Client: The target is bile acid 7-alpha dehydratase from Gammaproteobacteria: MDLESIEQIKQLKARYFRCLDTADFIGMKTVFADDCFIHYRSPSYDHKKQGWDEIEAFLKESFNTRRFGMHTGHHPEISVEGDHATGTWYLTDYFVSLDHDIQIEGSALYHDQYQRIDGVWKLVRSEYDRLFEQITPRRKDQLITACPIKGAD

The starting nanobody is: EVQLVESGGGLVQPGGSLRLSCAASGFTLSRSISSWVRQAPGKGLEWIGRIFFGGYTDYNPSLKSLVTISRDNSKNTLYLQMNSLRAEDTATYYCATVILGGGLGLGIEYWGQGTTVTVSS

Consultant: Every structure and outcome here reflects a computed picture of the interface rather than a laboratory measurement.

Client: The first trial is G101K, numbering sequentially along each chain. What does it do?

Consultant: The binder's Gly101, in CDR3, only grazes target Tyr45 and Ile104. With lysine, predicted affinity rises, and this becomes the reference. Lys101 itself just brushes target Ser44, Tyr45 and His47, but the pose shifts, and binder Leu104 gains a backbone hydrogen bond to target Arg67. The benefit may come from repositioning the loop.

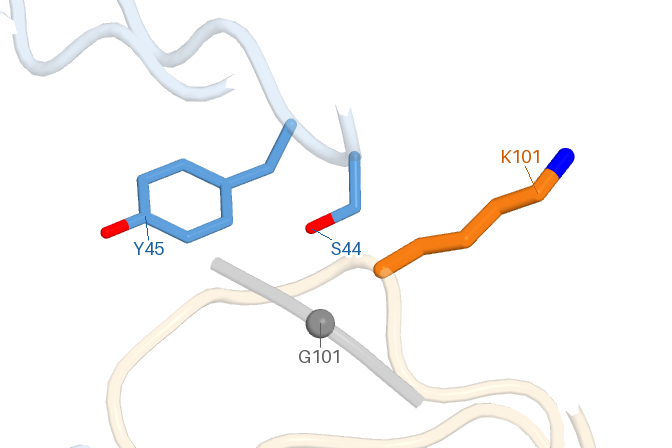
G101K near target Ser44 and Tyr45, with the old binder overlaid on the new pose, the old residue gray, the new orange and target residues blue. The close-ups each come from a single predicted structure, whose polar contacts are dashed; the text follows the consensus of the predictions, so the two can differ.

Client: What about D58Y, in CDR2?

Consultant: Binder Asp58 forms a salt bridge with target Lys140. The variant ranks about the same, so aspartate stays. Tyrosine lies against target Asp101 and Lys140, and that packing may offset the lost charge pair.

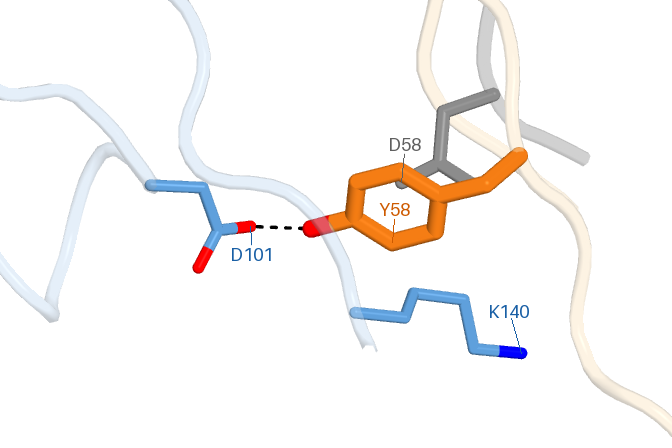
D58Y beside target Asp101 and Lys140.

Client: How does R50Y fare?

Consultant: The binder's Arg50, also in CDR2, rests against target Asp101 and makes a salt bridge with it. Predicted affinity falls sharply, and the reference stands. The variant has no reliable pose to inspect, but a neutral ring cannot replace the charge pairing, which is the likely cost.

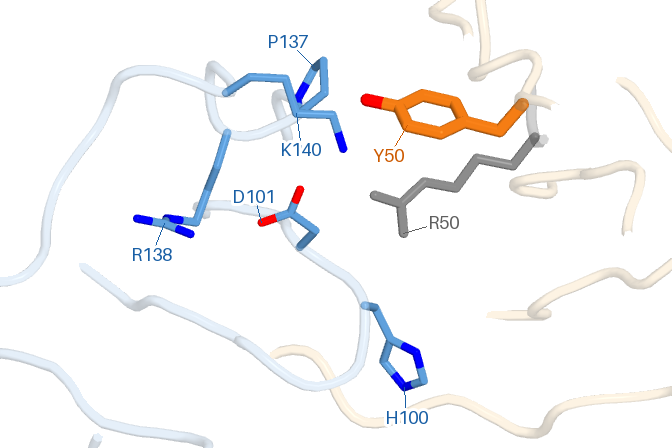
R50Y with target His100, Asp101, Pro137, Arg138 and Lys140.

Client: And reversing a charge with D58K?

Consultant: This again replaces the aspartate paired with target Lys140. Predicted affinity holds about level, and the change is not kept. Lysine forms a salt bridge with target Asp101 and a hydrogen bond to the backbone of target Arg138. With both charges nearby, this position seems able to trade one partner for another.

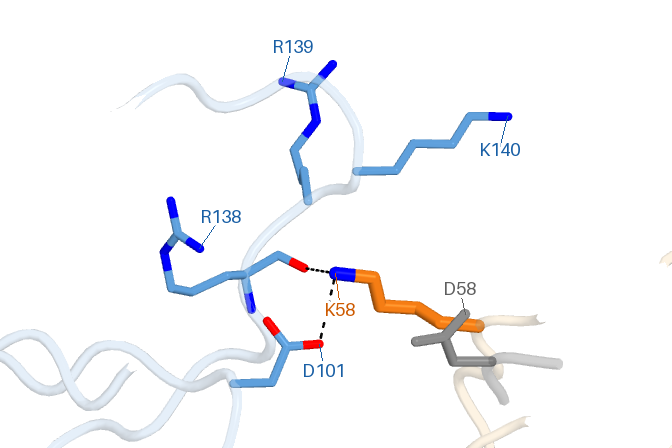
D58K among target Asp101, Arg138, Arg139 and Lys140.

Client: What happens with R50L?

Consultant: Leucine replaces the arginine that pairs with target Asp101. It is strongly disfavored by the calculation, so Arg50 remains. No dependable pose emerges, though the result suggests that an aliphatic side chain cannot stand in for the charge either.

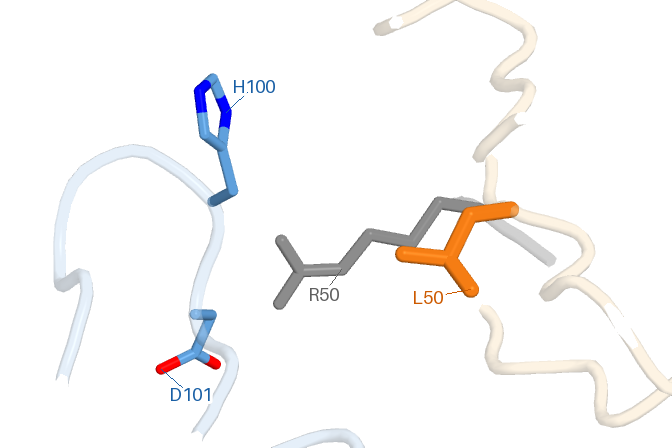
R50L near target His100 and Asp101.

Client: Back in CDR3, what does G103K do?

Consultant: Binder Gly103 makes only glancing contact with target Tyr45, His47 and Arg67. Predicted affinity increases, and Lys103 joins Lys101 in the reference. In a shifted pose, the new lysine forms a salt bridge with target Asp93, hydrogen bonds to target His71 and lies along target Phe95, while its backbone bonds to target Arg67 and Glu133. A long chain with a charged tip can both pack and reach an acid, which apparently outweighs having the positive target Arg130 nearby.

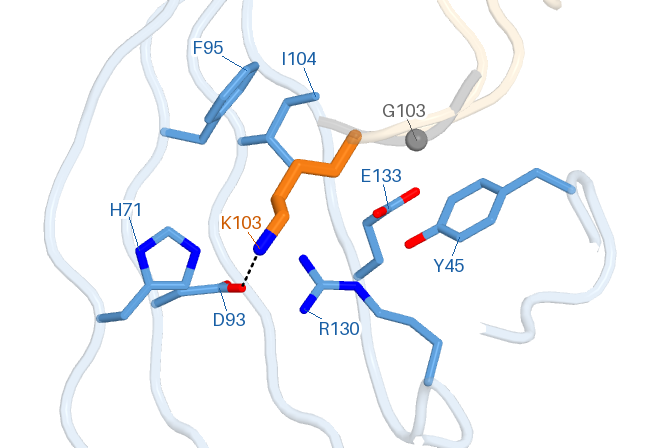
G103K with target His71, Asp93, Phe95, Arg130 and Glu133.

Client: How about K101N?

Consultant: Binder Lys101 now hydrogen bonds through its backbone to target Ser44. The ranking is essentially unchanged, and lysine stays. Asparagine makes the same bond, so the lysine's charge is probably unimportant in this pose.

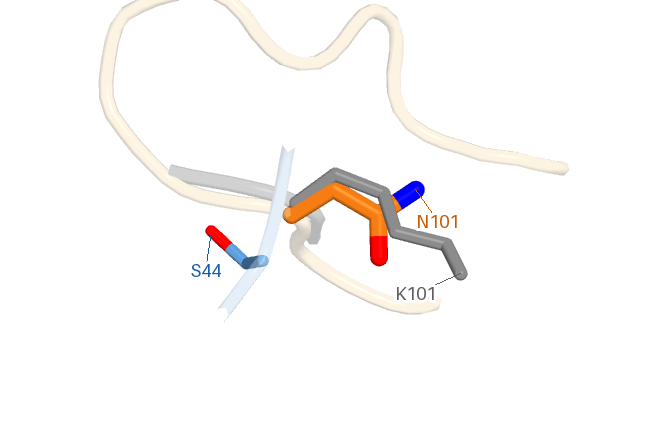
K101N beside target Ser44.

Client: What comes of K103L?

Consultant: It removes the lysine that reaches target Asp93, His71 and Phe95. This trial ranks worse and is set aside. The pose moves, and leucine settles against target Tyr40, Tyr45 and Phe58, while binder Phe53 loses target Thr136 and Pro137. The new hydrophobic contacts seem not to repay the lost polar bonds and packing.

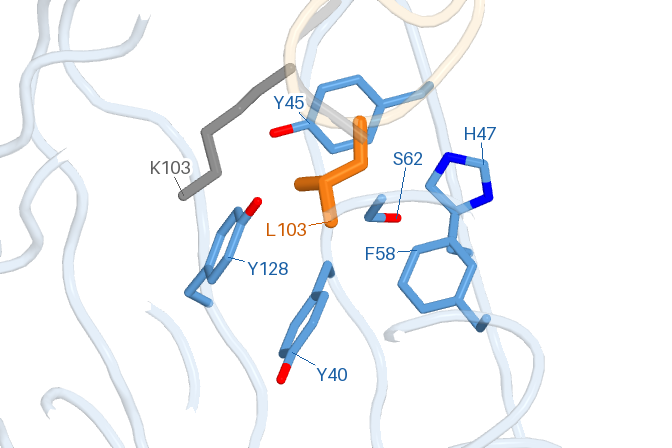
K103L near target Tyr40, Tyr45, His47 and Phe58, with the old binder overlaid on the new pose.

Client: And L104I, next door?

Consultant: Binder Leu104 sits among the target's aromatic Tyr40, Tyr45, Phe58, Phe63 and Tyr128, with a backbone hydrogen bond to target His47. Predicted affinity decreases, so leucine is retained. Isoleucine keeps most of those contacts but loses target Phe63, and binder Lys103 loses its backbone bond to target Glu133. Branching closer to the backbone may fit this pocket less well and disturb the loop.

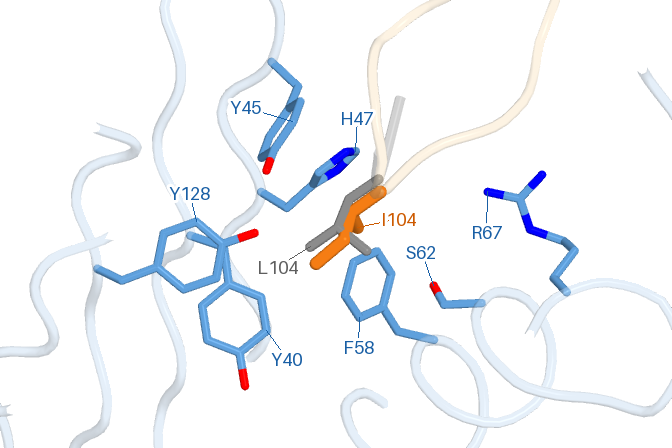
L104I among target Tyr40, Tyr45, His47, Phe58 and Tyr128.

Client: What is the effect of L106W?

Consultant: Binder Leu106, further along CDR3, leans on target Glu61. Tryptophan is favored by the calculation and enters the reference. It covers both Glu61 and Arg67 of the target, plausibly because a broad, flat ring can lie across two long side chains. Nearby, target Phe63 exchanges binder Leu104 for Lys103, and Leu104 also loses target Tyr128.

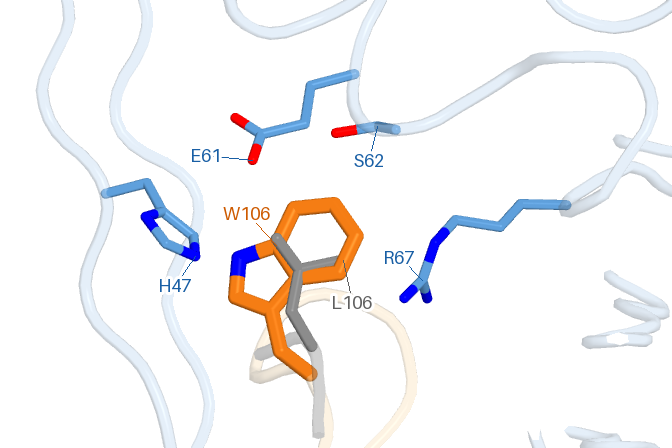
L106W with target His47, Glu61, Ser62 and Arg67.

Client: Where does G107N land?

Consultant: Binder Gly107 lightly touches target His100. Predicted affinity is about the same, so glycine stays. Asparagine packs against that histidine, but binder Trp106 loses target Arg67, and the gains and losses may cancel.

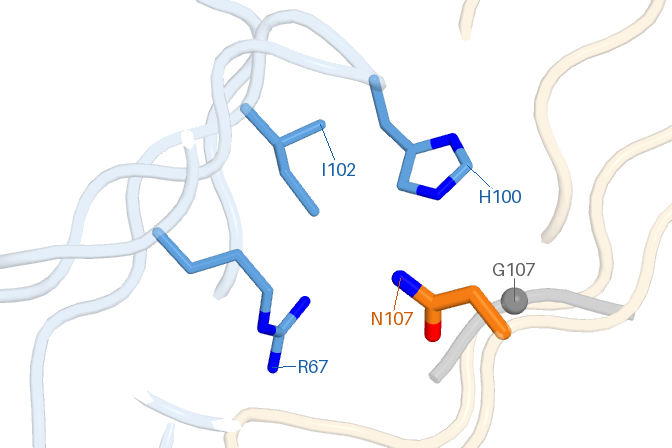
G107N near target Arg67, His100 and Ile102.

Client: What about L104W?

Consultant: In the reference, binder Leu104 contacts target Tyr40, Tyr45 and Phe58, and its backbone bonds to target His47. Predicted affinity falls, and the change is dropped. Tryptophan touches more of the pocket and hydrogen bonds to target Tyr128, yet the bond to His47 disappears. Perhaps its bulk displaces the backbone, so more contact need not mean a better fit.

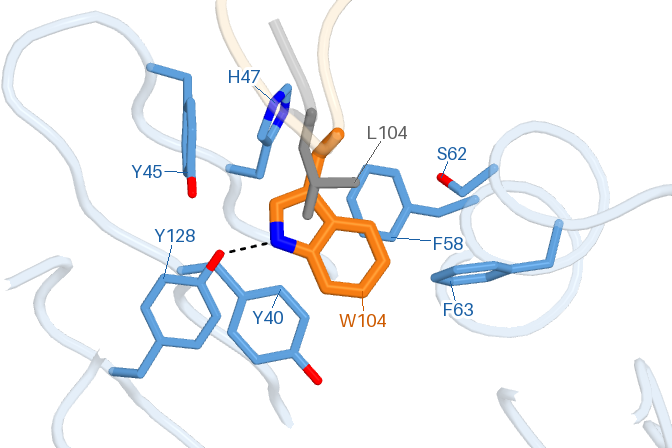
L104W among target Tyr40, Tyr45, His47, Phe58, Phe63 and Tyr128.

Client: How does G102Y compare?

Consultant: Binder Gly102, in CDR3, skims target Ser44, Tyr45, Ile104, Glu133 and Ile135. The variant ranks far worse, leaving the reference as it is. Without a trustworthy pose the reason is uncertain, but there may be no room for a ring, or the loop may need glycine's flexibility.

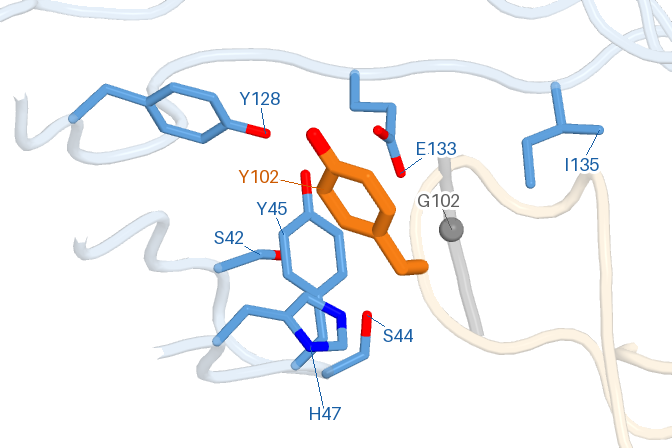
G102Y overlaid on the earlier design's pose, near target Ser44, Tyr45, Glu133 and Ile135.

Client: What does R50T give?

Consultant: Here a small polar residue replaces the partner of target Asp101. Predicted affinity decreases greatly, and arginine is kept. Threonine makes no stable contact with the target, and binder Phe53 and Leu100 both lose target Ile102. Aromatic, aliphatic and polar replacements all fare poorly, which points to a need for arginine's charge and reach.

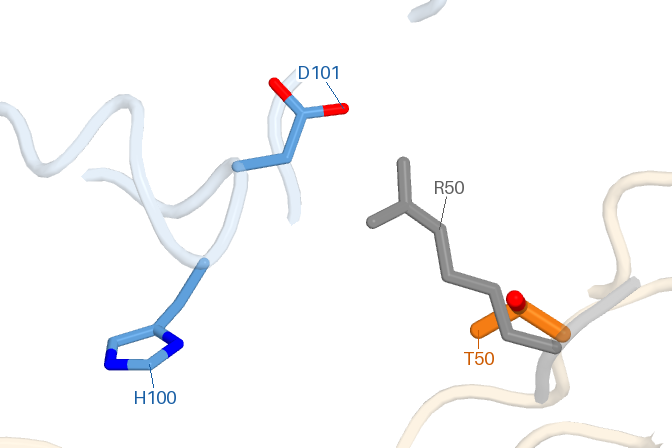
R50T beside target His100 and Asp101.

Client: And adding a hydroxyl with F53Y?

Consultant: Binder Phe53, in CDR2, nestles against target Ile102, Ile135, Thr136 and Pro137. The calculation strongly disfavors tyrosine, so phenylalanine stays. Tyrosine hydrogen bonds to the backbone of target Ile135 and Thr136, but both it and binder Leu100 lose target Ile102. Placing a hydroxyl on this largely hydrophobic patch may disrupt packing, although the contacts do not fully explain so large an effect.

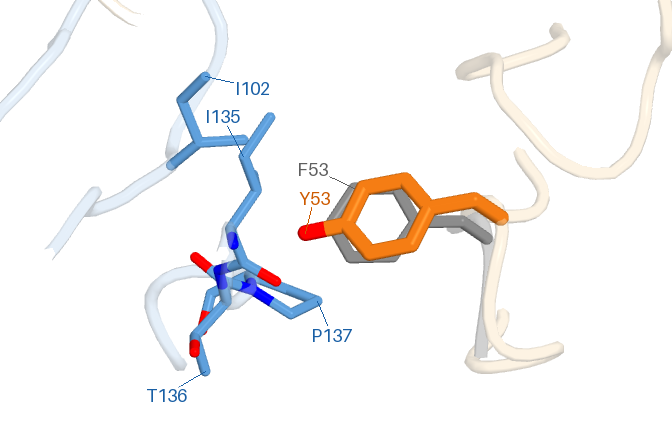
F53Y with target Ile102, Ile135, Thr136 and Pro137.

Client: What about removing a hydroxyl with Y59F?

Consultant: Binder Tyr59, in CDR2, has no consistent contact with the target. Predicted affinity hardly moves, and the change is not carried forward. Phenylalanine merely brushes target Lys140, so the position is probably peripheral.

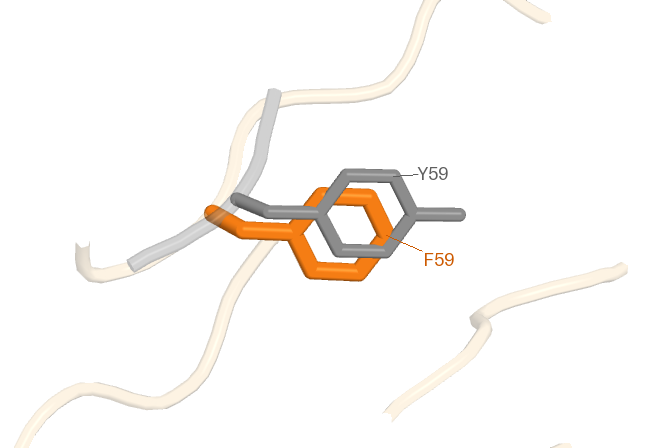
Y59F, with no target residue close enough to be drawn.

Client: Which design is best overall?

Consultant: G101K+G103K+L106W ranks far better than the start, with moderate confidence in its predicted interface. Its sequence is: EVQLVESGGGLVQPGGSLRLSCAASGFTLSRSISSWVRQAPGKGLEWIGRIFFGGYTDYNPSLKSLVTISRDNSKNTLYLQMNSLRAEDTATYYCATVILKGKLGWGIEYWGQGTTVTVSS

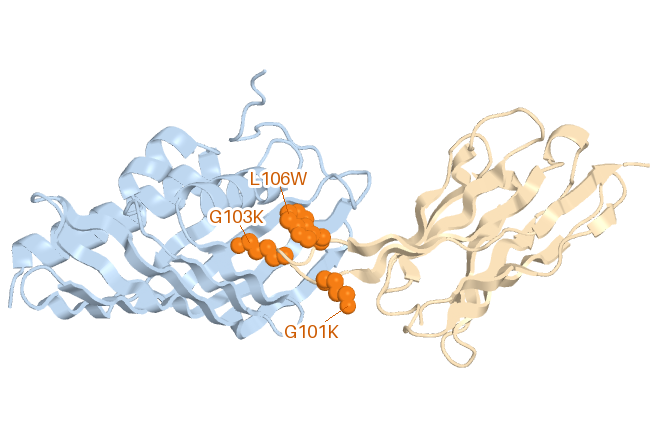
The whole final complex, with the target pale blue, the binder pale orange and the side chains of G101K+G103K+L106W as orange spheres.

Client: So what does this target want from a binder?

Consultant: The predictions favor two long, positive side chains meeting target acids: binder Arg50 with target Asp101, and binder Lys103 with target Asp93 and the neighboring His71. They also favor well-fitted nonpolar groups: binder Phe53 on the patch around target Ile135 and Pro137, binder Leu104 in the aromatic pocket of target Tyr40, Tyr45 and Phe58, and binder Trp106 across target Glu61 and Arg67.

At binder position 101, lysine ranks above glycine, and asparagine does about as well as lysine. Binder positions 58, 59 and 107 tolerate the changes tried without clear gain. The predictions argue against neutral replacements at binder positions 50 and 103, a hydroxyl on the ring at 53, a bulky ring in place of Gly102, and either extra bulk or branching near the backbone at 104.